Scientist: A tryptophan sits on a strand beside the cysteine-bearing loops of our target, a chorismate-binding protein from the TACK group, possibly just one domain of it. The binder is an antibody Fv, with heavy (HC) and light (LC) chains each numbered sequentially.

The target is: MVKCPKCGAEVEKPSKEWSYRAFHVKRYDCPNCGTWFREYYHQGKLKFVLMPEPGKGIRKVERREQ

The starting binder is: VH: QVQLQESGPGLVKPSETLSLTCTVSGGSISISSHPSGWIRQPPGKGLEWIGSIYGGGLTSYNPSLKSRVTISVDTSKNQFSLKMNSMTAADTAVYYCARHEFYSDYSDSGASGLYFAYWGQGTLVTVSS VL: QSALTQPPSVSGAPGQRVAISCTGSSANIGGGYAVHWYQQLPRTAPKLLIYGNSKRPSGVPDRFSGSQSGTSASLVITGLQPEDEADYFCQSQDTNLDGQVFGTGTKVTVL

Predicted starting complex, target first:
Amino acid sequence: MVKCPKCGAEVEKPSKEWSYRAFHVKRYDCPNCGTWFREYYHQGKLKFVLMPEPGKGIRKVERREQ
Amino acid sequence: QVQLQESGPGLVKPSETLSLTCTVSGGSISISSHPSGWIRQPPGKGLEWIGSIYGGGLTSYNPSLKSRVTISVDTSKNQFSLKMNSMTAADTAVYYCARHEFYSDYSDSGASGLYFAYWGQGTLVTVSS
Amino acid sequence: QSALTQPPSVSGAPGQRVAISCTGSSANIGGGYAVHWYQQLPRTAPKLLIYGNSKRPSGVPDRFSGSQSGTSASLVITGLQPEDEADYFCQSQDTNLDGQVFGTGTKVTVL
Repeated sequence: MVKCPKCGAEVEKPSKEWSYRAFHVKRYDCPNCGTWFREYYHQGKLKFVLMPEPGKGIRKVERREQ
Repeated sequence: QVQLQESGPGLVKPSETLSLTCTVSGGSISISSHPSGWIRQPPGKGLEWIGSIYGGGLTSYNPSLKSRVTISVDTSKNQFSLKMNSMTAADTAVYYCARHEFYSDYSDSGASGLYFAYWGQGTLVTVSS
Repeated sequence: QSALTQPPSVSGAPGQRVAISCTGSSANIGGGYAVHWYQQLPRTAPKLLIYGNSKRPSGVPDRFSGSQSGTSASLVITGLQPEDEADYFCQSQDTNLDGQVFGTGTKVTVL
């Protein structure tokens, strides 16, 4: 369970997972607001999140604590 | 079974504000937790998404309309509403309210998304002097 | 993209097969967003016909089928019936709109 970075709704599981370089990547699609977001993990630790910024491309949401 | 019904004036003068309400009945009716939206259709033309309100109160609006649209919820009445400022003749349309549902396919291409599962019957709004 | 592209019209005789294309971009169908289809009978509200690319809600006959590939989707009607004469709209999510996008609509005429 993760929280949607846009609306705060809980998202139970990723829609898609894959590897990219040293990262394990999880894509989520929010069942409430419909946004996608990607969580990037290195060695089991969440390093950052990417999500769309409408009209501007993709933005990074920092999640480095813990 | 979820049912939706639009209500509001059928005639609006140019430059004035349209105000429509959608009443949700039947089934589980926690509209504060279920995404809902407004769609319009000018006579003889296609469907245009106006905007949606999501659980928790977040809104998204069509960028072409965003500056003059507000969608809100009144949970005590099981209603959500559309206000659209500065109406012109180009805004003459049938206005629909609808409720979203979410689809996700975890075993195929991973496709997901919101769709409009339930629709009101629509209300014609004419903008004329 | 302010609308998904559909042919304005298609036609067929009763019993024939017709197909309706829905063309998008990487911002919508090509970006992992499913395609949904609505049937609009004359002077009525749209009704959900297909969701999740290919799923039929209860009460929709299996002569209606949907598919998706790349940035496009297709609705196929086999065994065309006179009551299938309607407008058909596709819809998906779009990251640039931060919301929903409909297709331009296709009128199906039964000859």

Colleague: That tryptophan is target W36. Every structure and binding change we discuss is a computational prediction rather than a measurement. Each mutant is compared with the parent sequence, meaning the best design so far.

Scientist: Is there any binding benefit from HC P35K, G110N and L114T together?

Colleague: None, they're a predicted liability. HC K35 still rests against target N32, and HC 110 merely trades a glancing contact with target S15 for one with K16. Where leucine packed against target G34, threonine only grazes it. That looser fit may matter, but the substitutions aren't separated.

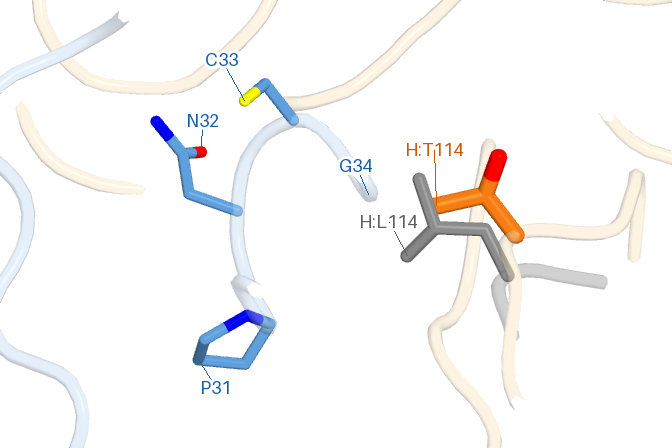
HC L114T beside target P31, N32, C33 and G34, with the old side chain gray, the new one orange and target residues blue. Here and below, any dashes link polar atoms that lie close in one sampled model; some don't hold up in repeat predictions, and the text doesn't count them.

Scientist: Rate HC Y54R with LC Q93P.

Colleague: Very harmful, most likely. In the parent sequence, HC Y54 covers target N32 and C33, and LC Q93 hydrogen-bonds to the backbone of target G34. Proline lacks that side-chain amide, but the mutant has no reliable modelled placement, so the cause is uncertain.

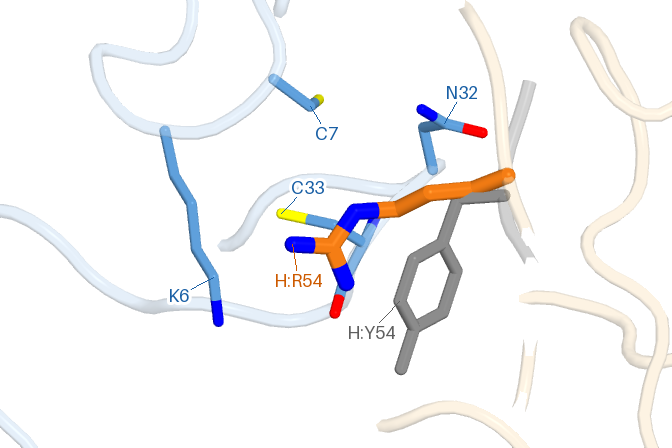
HC Y54R overlaid on the parent pose, with target K6, C7, N32 and C33.

Scientist: How does LC D98G alter the interaction with the target?

Colleague: The predicted interaction is greatly diminished. The aspartate forms a salt bridge with target K6 and lies against target P54. The mutant can't be positioned with confidence, but glycine has no side chain for either job, which plausibly explains the loss.

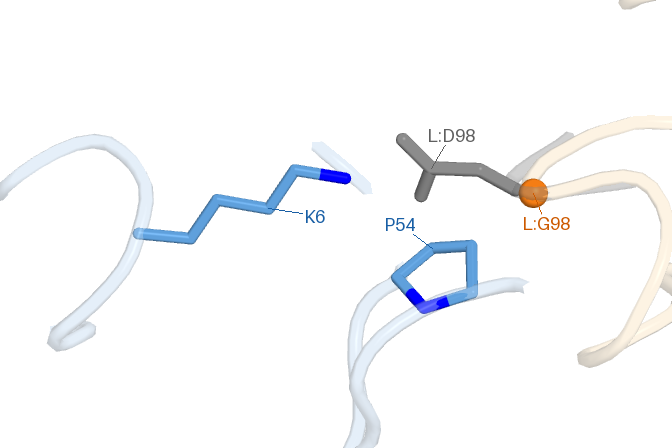
LC D98G overlaid on the parent pose, with target K6 and P54.

Scientist: Any benefit from HC L58I and Y106F with LC G31R?

Colleague: None, they're a large predicted liability. Originally HC L58 meets target K6, C7 and C33, HC Y106 lies along target K13 to S15, and LC G31 makes a backbone hydrogen bond to target R27. The mutant's arrangement is too uncertain to show which suffers.

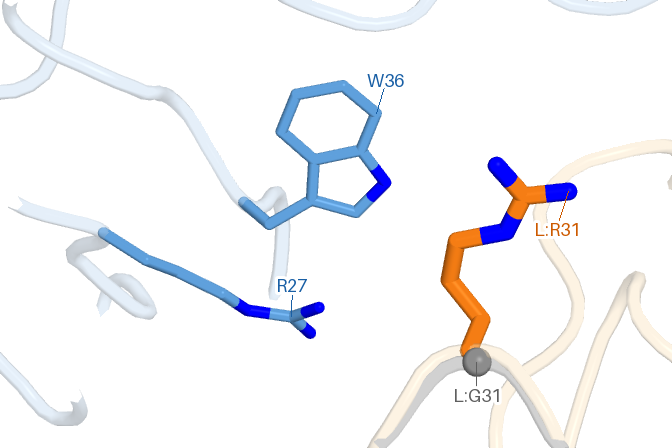
LC G31R overlaid on the parent pose, with target R27 and W36.

Scientist: How would you rate HC P35R and Y54T with LC Y33N?

Colleague: Strongly harmful, by prediction. The original HC residues both touch target N32, while LC Y33 lies against target W36 and hydrogen-bonds to the target G34 backbone. Removing aromatic rings from both chains could cost packing, though no dependable pose emerges to show it.

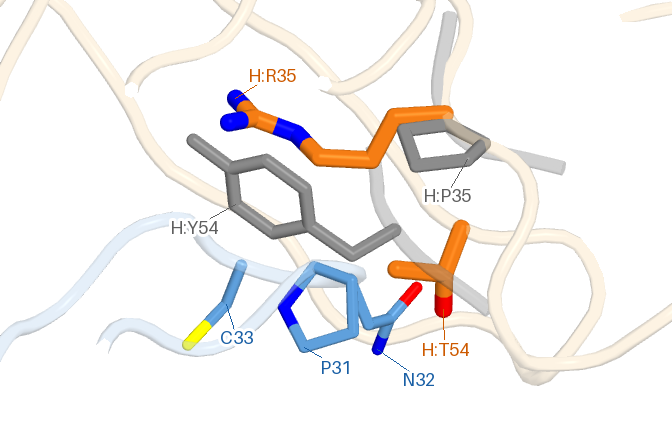
HC P35R and Y54T overlaid on the parent pose, with target P31, N32 and C33.

Scientist: What does LC Y33L alone do to the interaction?

Colleague: It's diminished in the model. Leucine keeps no stable contact, giving up both the bond to target G34 and the packing against target W36. Hydrophobicity alone seems insufficient where tyrosine offers a flat ring and a hydroxyl.

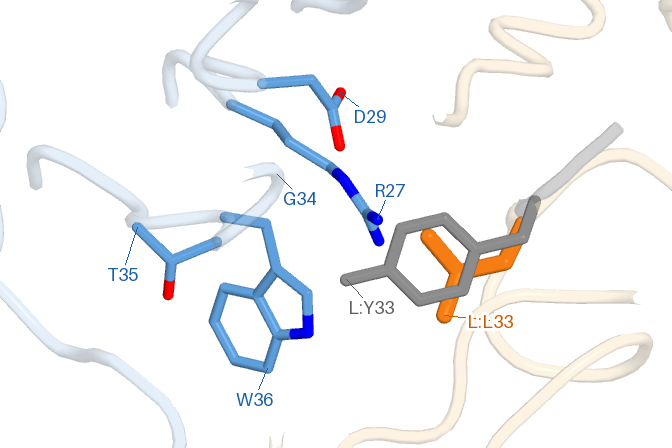
LC Y33L with target R27, D29, G34, T35 and W36.

Scientist: Does binding benefit from HC Y54V?

Colleague: No, it's a predicted liability. Valine still touches target N32 and C33, but nearby HC L58 loses contact with that cysteine. The larger ring may help organize the packing over this loop.

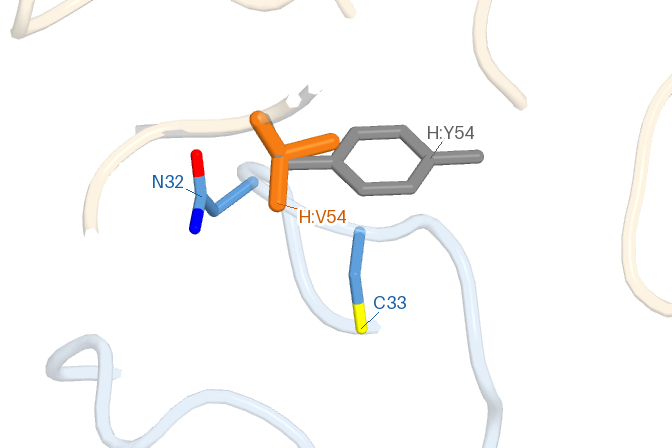
HC Y54V with target N32 and C33.

Scientist: Rate HC S104R as a modification.

Colleague: Beneficial, most likely. Serine only brushes target S15, whereas the modelled arginine hydrogen-bonds to the backbone of target D29, probably thanks to its reach. HC D108 also gains a backbone hydrogen bond to target K16, although HC L58 slips off target C33. This mutant becomes the parent sequence.

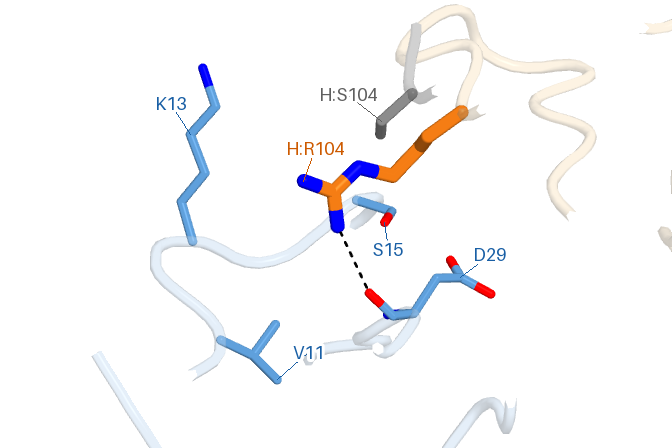
HC S104R with target V11, K13, S15 and D29.

Scientist: State how HC L58W with F102T alters the interaction.

Colleague: It's predicted to be greatly diminished. Tryptophan adds contact with target C33, and backbone hydrogen bonds appear elsewhere to target R27 and W36. Threonine hydrogen-bonds to the target P31 backbone but loses phenylalanine's coverage of target D29 and C30. That loss may outweigh the gains, or tryptophan may be too bulky.

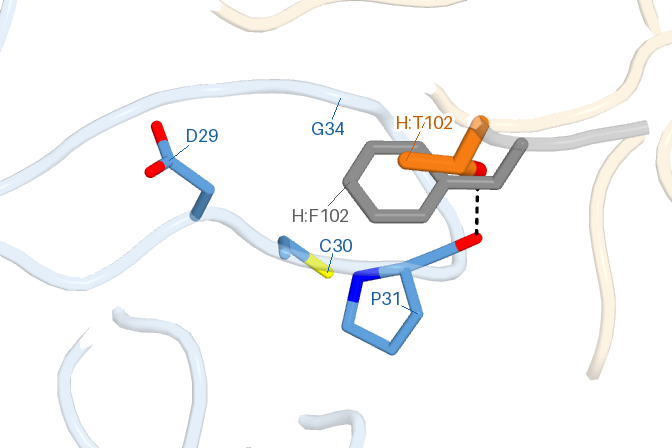
HC F102T with target D29, C30, P31 and G34.

Scientist: Any binding benefit from HC P35V, L58I and S60N?

Colleague: None, the computed penalty is large. In the parent sequence, HC P35 meets target N32, HC L58 meets target K6 and C7, and HC S60 skims that lysine. The mutant's placement is unreliable, so its contacts can't explain the result.

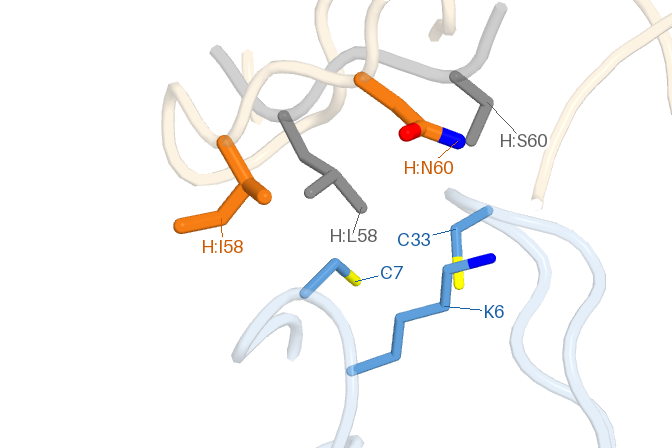
HC L58I and S60N with target K6, C7 and C33.

Scientist: What's your rating of HC L58Y with LC G31I?

Colleague: Beneficial, the prediction says. Tyrosine keeps leucine's contacts with target K6 and C7. LC G31 hardly reaches target R27 by now, while isoleucine nestles against target W36, P52 and I58 and makes a backbone hydrogen bond to the tryptophan. Elsewhere, HC D108 gains a salt bridge with target K16, and LC Q93 shifts its hydrogen bond from target G34 to C33. Covering the hydrophobic patch may help, though neither substitution is isolated here. Both join the parent sequence.

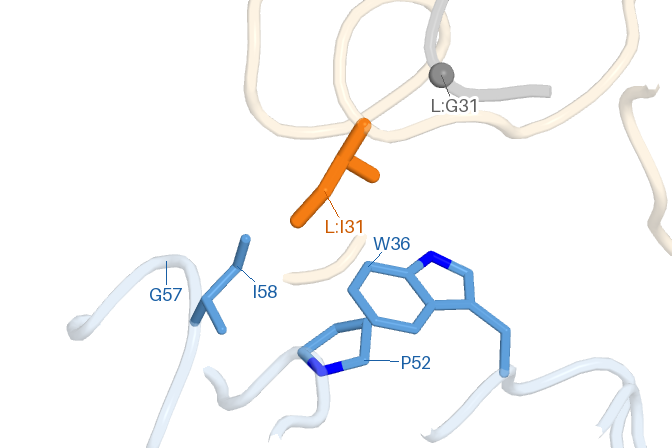
LC G31I with target W36, P52, G57 and I58.

Scientist: How does HC P35S change the interaction?

Colleague: It leaves the predicted interaction essentially unaltered. Proline's packing against target N32 gives way to hydrogen bonds with the same residue, apparently an even trade, since polar groups must shed water to pair. Proline stays.

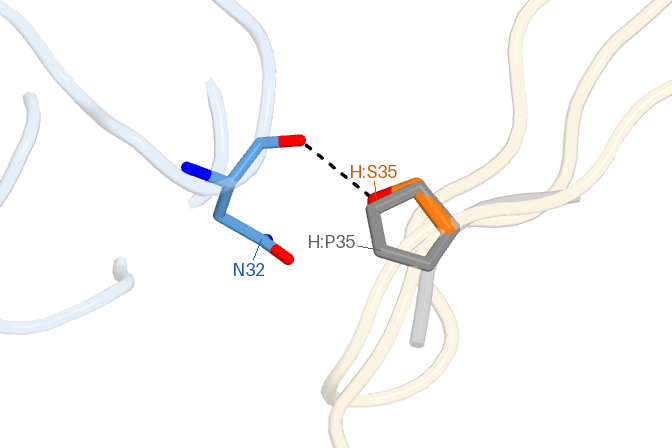
HC P35S with target N32.

Scientist: Any benefit from HC F102L and L114M with LC D98A?

Colleague: None, they're a major predicted liability. HC 102 retreats from target D29, C30 and G34, keeping only P31, and alanine loses the salt bridge to target K6. Methionine adds target N32 to leucine's contacts with C33 and G34. The lost bridge fits the LC D98G result, but the lost ring could contribute too.

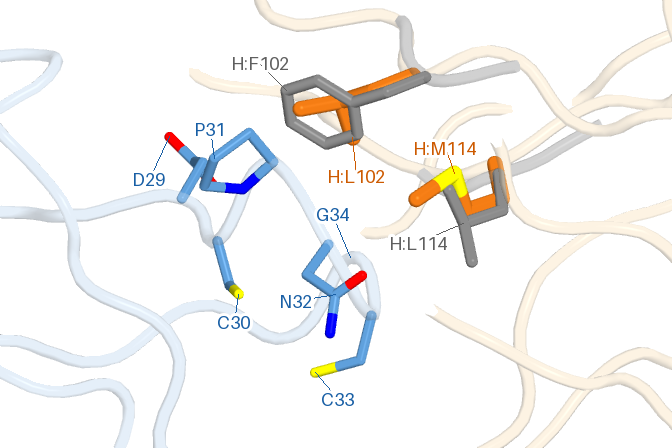
HC L114M and F102L with target D29 through G34.

Scientist: Rate HC D108E.

Colleague: Neutral, most likely. Either acid forms a modelled salt bridge with target K16, whose flexible side chain presumably accommodates the extra length. The parent sequence is unchanged.

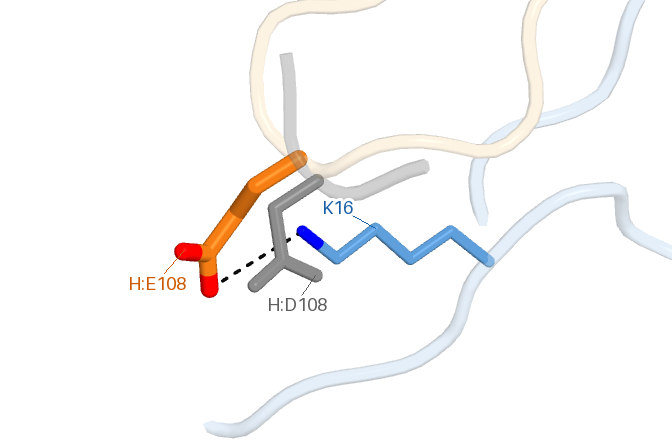
HC D108E with target K16.

Scientist: How do HC D108P, LC Q93N and LC T95Y together alter the interaction?

Colleague: The predicted interaction is enhanced. LC 95 moves from target P52, E53 and P54 to target W36, P52 and I58, a hydrophobic surface suited to a ring. HC P108 has a backbone hydrogen bond to target K16 in place of the salt bridge, and the shorter LC N93 loses the bond to target C33. Meanwhile, HC Y58 picks up target C33 and HC Y106 regains target K13. New packing may outweigh the polar losses, but the credit is collective, and all three are carried forward.

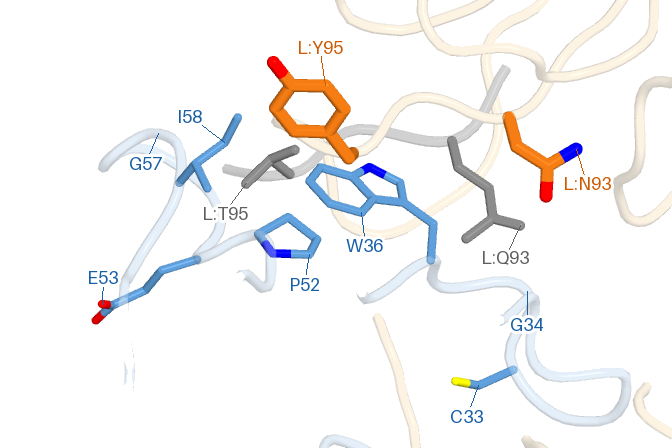
LC T95Y and Q93N with target C33, G34, W36, P52 and I58.

Scientist: Is there a binding benefit from LC G32L?

Colleague: None, it's expected to be a severe liability. Glycine scarcely touches target R27, while leucine presses against it and target W36. However, LC I31 loses its contacts with both, and HC G110 switches its backbone hydrogen bond from target K16 to R27. Leucine seems to displace its neighbor, or the loop may need glycine's flexibility.

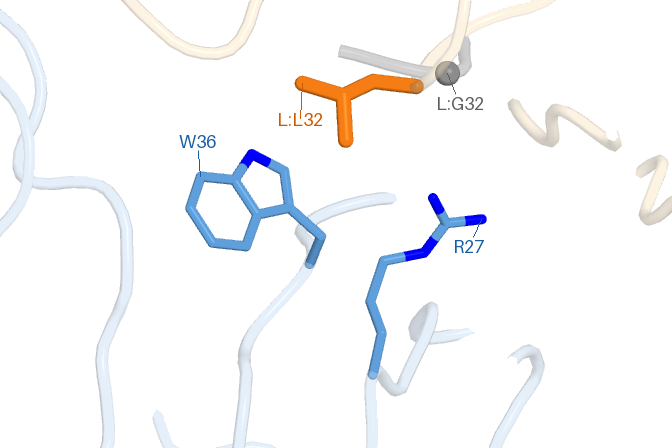
LC G32L with target R27 and W36.

Scientist: Rate HC H100Y with LC I31G.

Colleague: Harmful, most likely. Neither residue at HC 100 holds a lasting target contact in the model. Glycine at LC 31 keeps the backbone bond to target R27 but loses the packing against target W36, and LC Y33 loses its bond to that tryptophan's backbone. This suggests isoleucine is useful, although an indirect effect of HC H100Y remains possible.

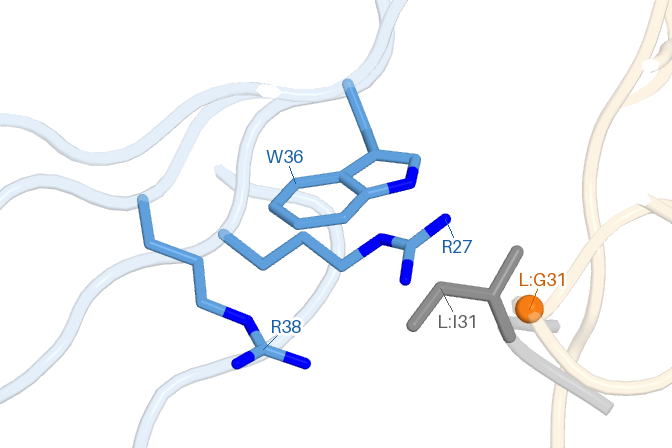
LC I31G with target R27, W36 and R38.

Scientist: Which design is best overall?

Colleague: The one carrying HC L58Y, S104R and D108P with LC G31I, Q93N and T95Y. It's predicted to bind far better than the starting design, with a confidently modelled interface.

Its sequence is: VH: QVQLQESGPGLVKPSETLSLTCTVSGGSISISSHPSGWIRQPPGKGLEWIGSIYGGGYTSYNPSLKSRVTISVDTSKNQFSLKMNSMTAADTAVYYCARHEFYRDYSPSGASGLYFAYWGQGTLVTVSS VL: QSALTQPPSVSGAPGQRVAISCTGSSANIGIGYAVHWYQQLPRTAPKLLIYGNSKRPSGVPDRFSGSQSGTSASLVITGLQPEDEADYFCQSNDYNLDGQVFGTGTKVTVL

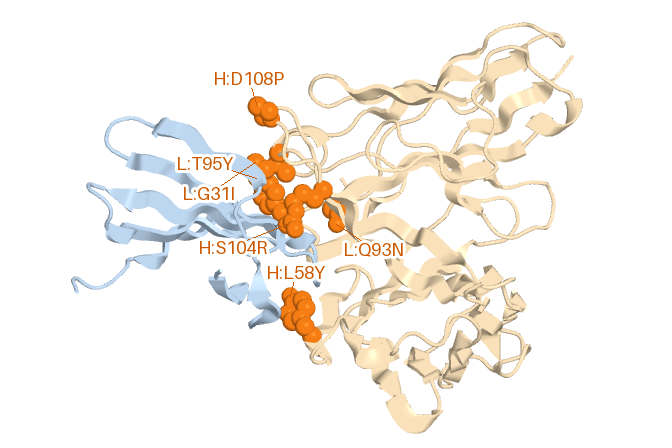
The final complex, with the target pale blue, the binder pale orange and side chains that differ from the start as orange spheres.

Scientist: So what does this target want from a binder?

Colleague: The predictions favor broad packing, supported by well-placed polar contacts. Around target W36, P52 and I58, that means tyrosine at LC 33 and, on evidence from combined substitutions, isoleucine at LC 31 and tyrosine at LC 95. Over the cysteine-bearing loops, the favored design has aromatic rings at HC 54, 58 and 102 and leucine at HC 114, though only HC 54 is examined alone. The polar preferences are an acid at LC 98 for target K6 and a long hydrogen-bond donor, arginine, at HC 104 for the target D29 backbone.

There's latitude for serine at HC 35, and for either acid or, in combination, proline at HC 108. The predictions argue against replacing the tyrosines at HC 54 and LC 33 with smaller aliphatic residues, removing the LC 98 acid, or adding bulk at LC 32, where new contacts come at a neighbor's expense.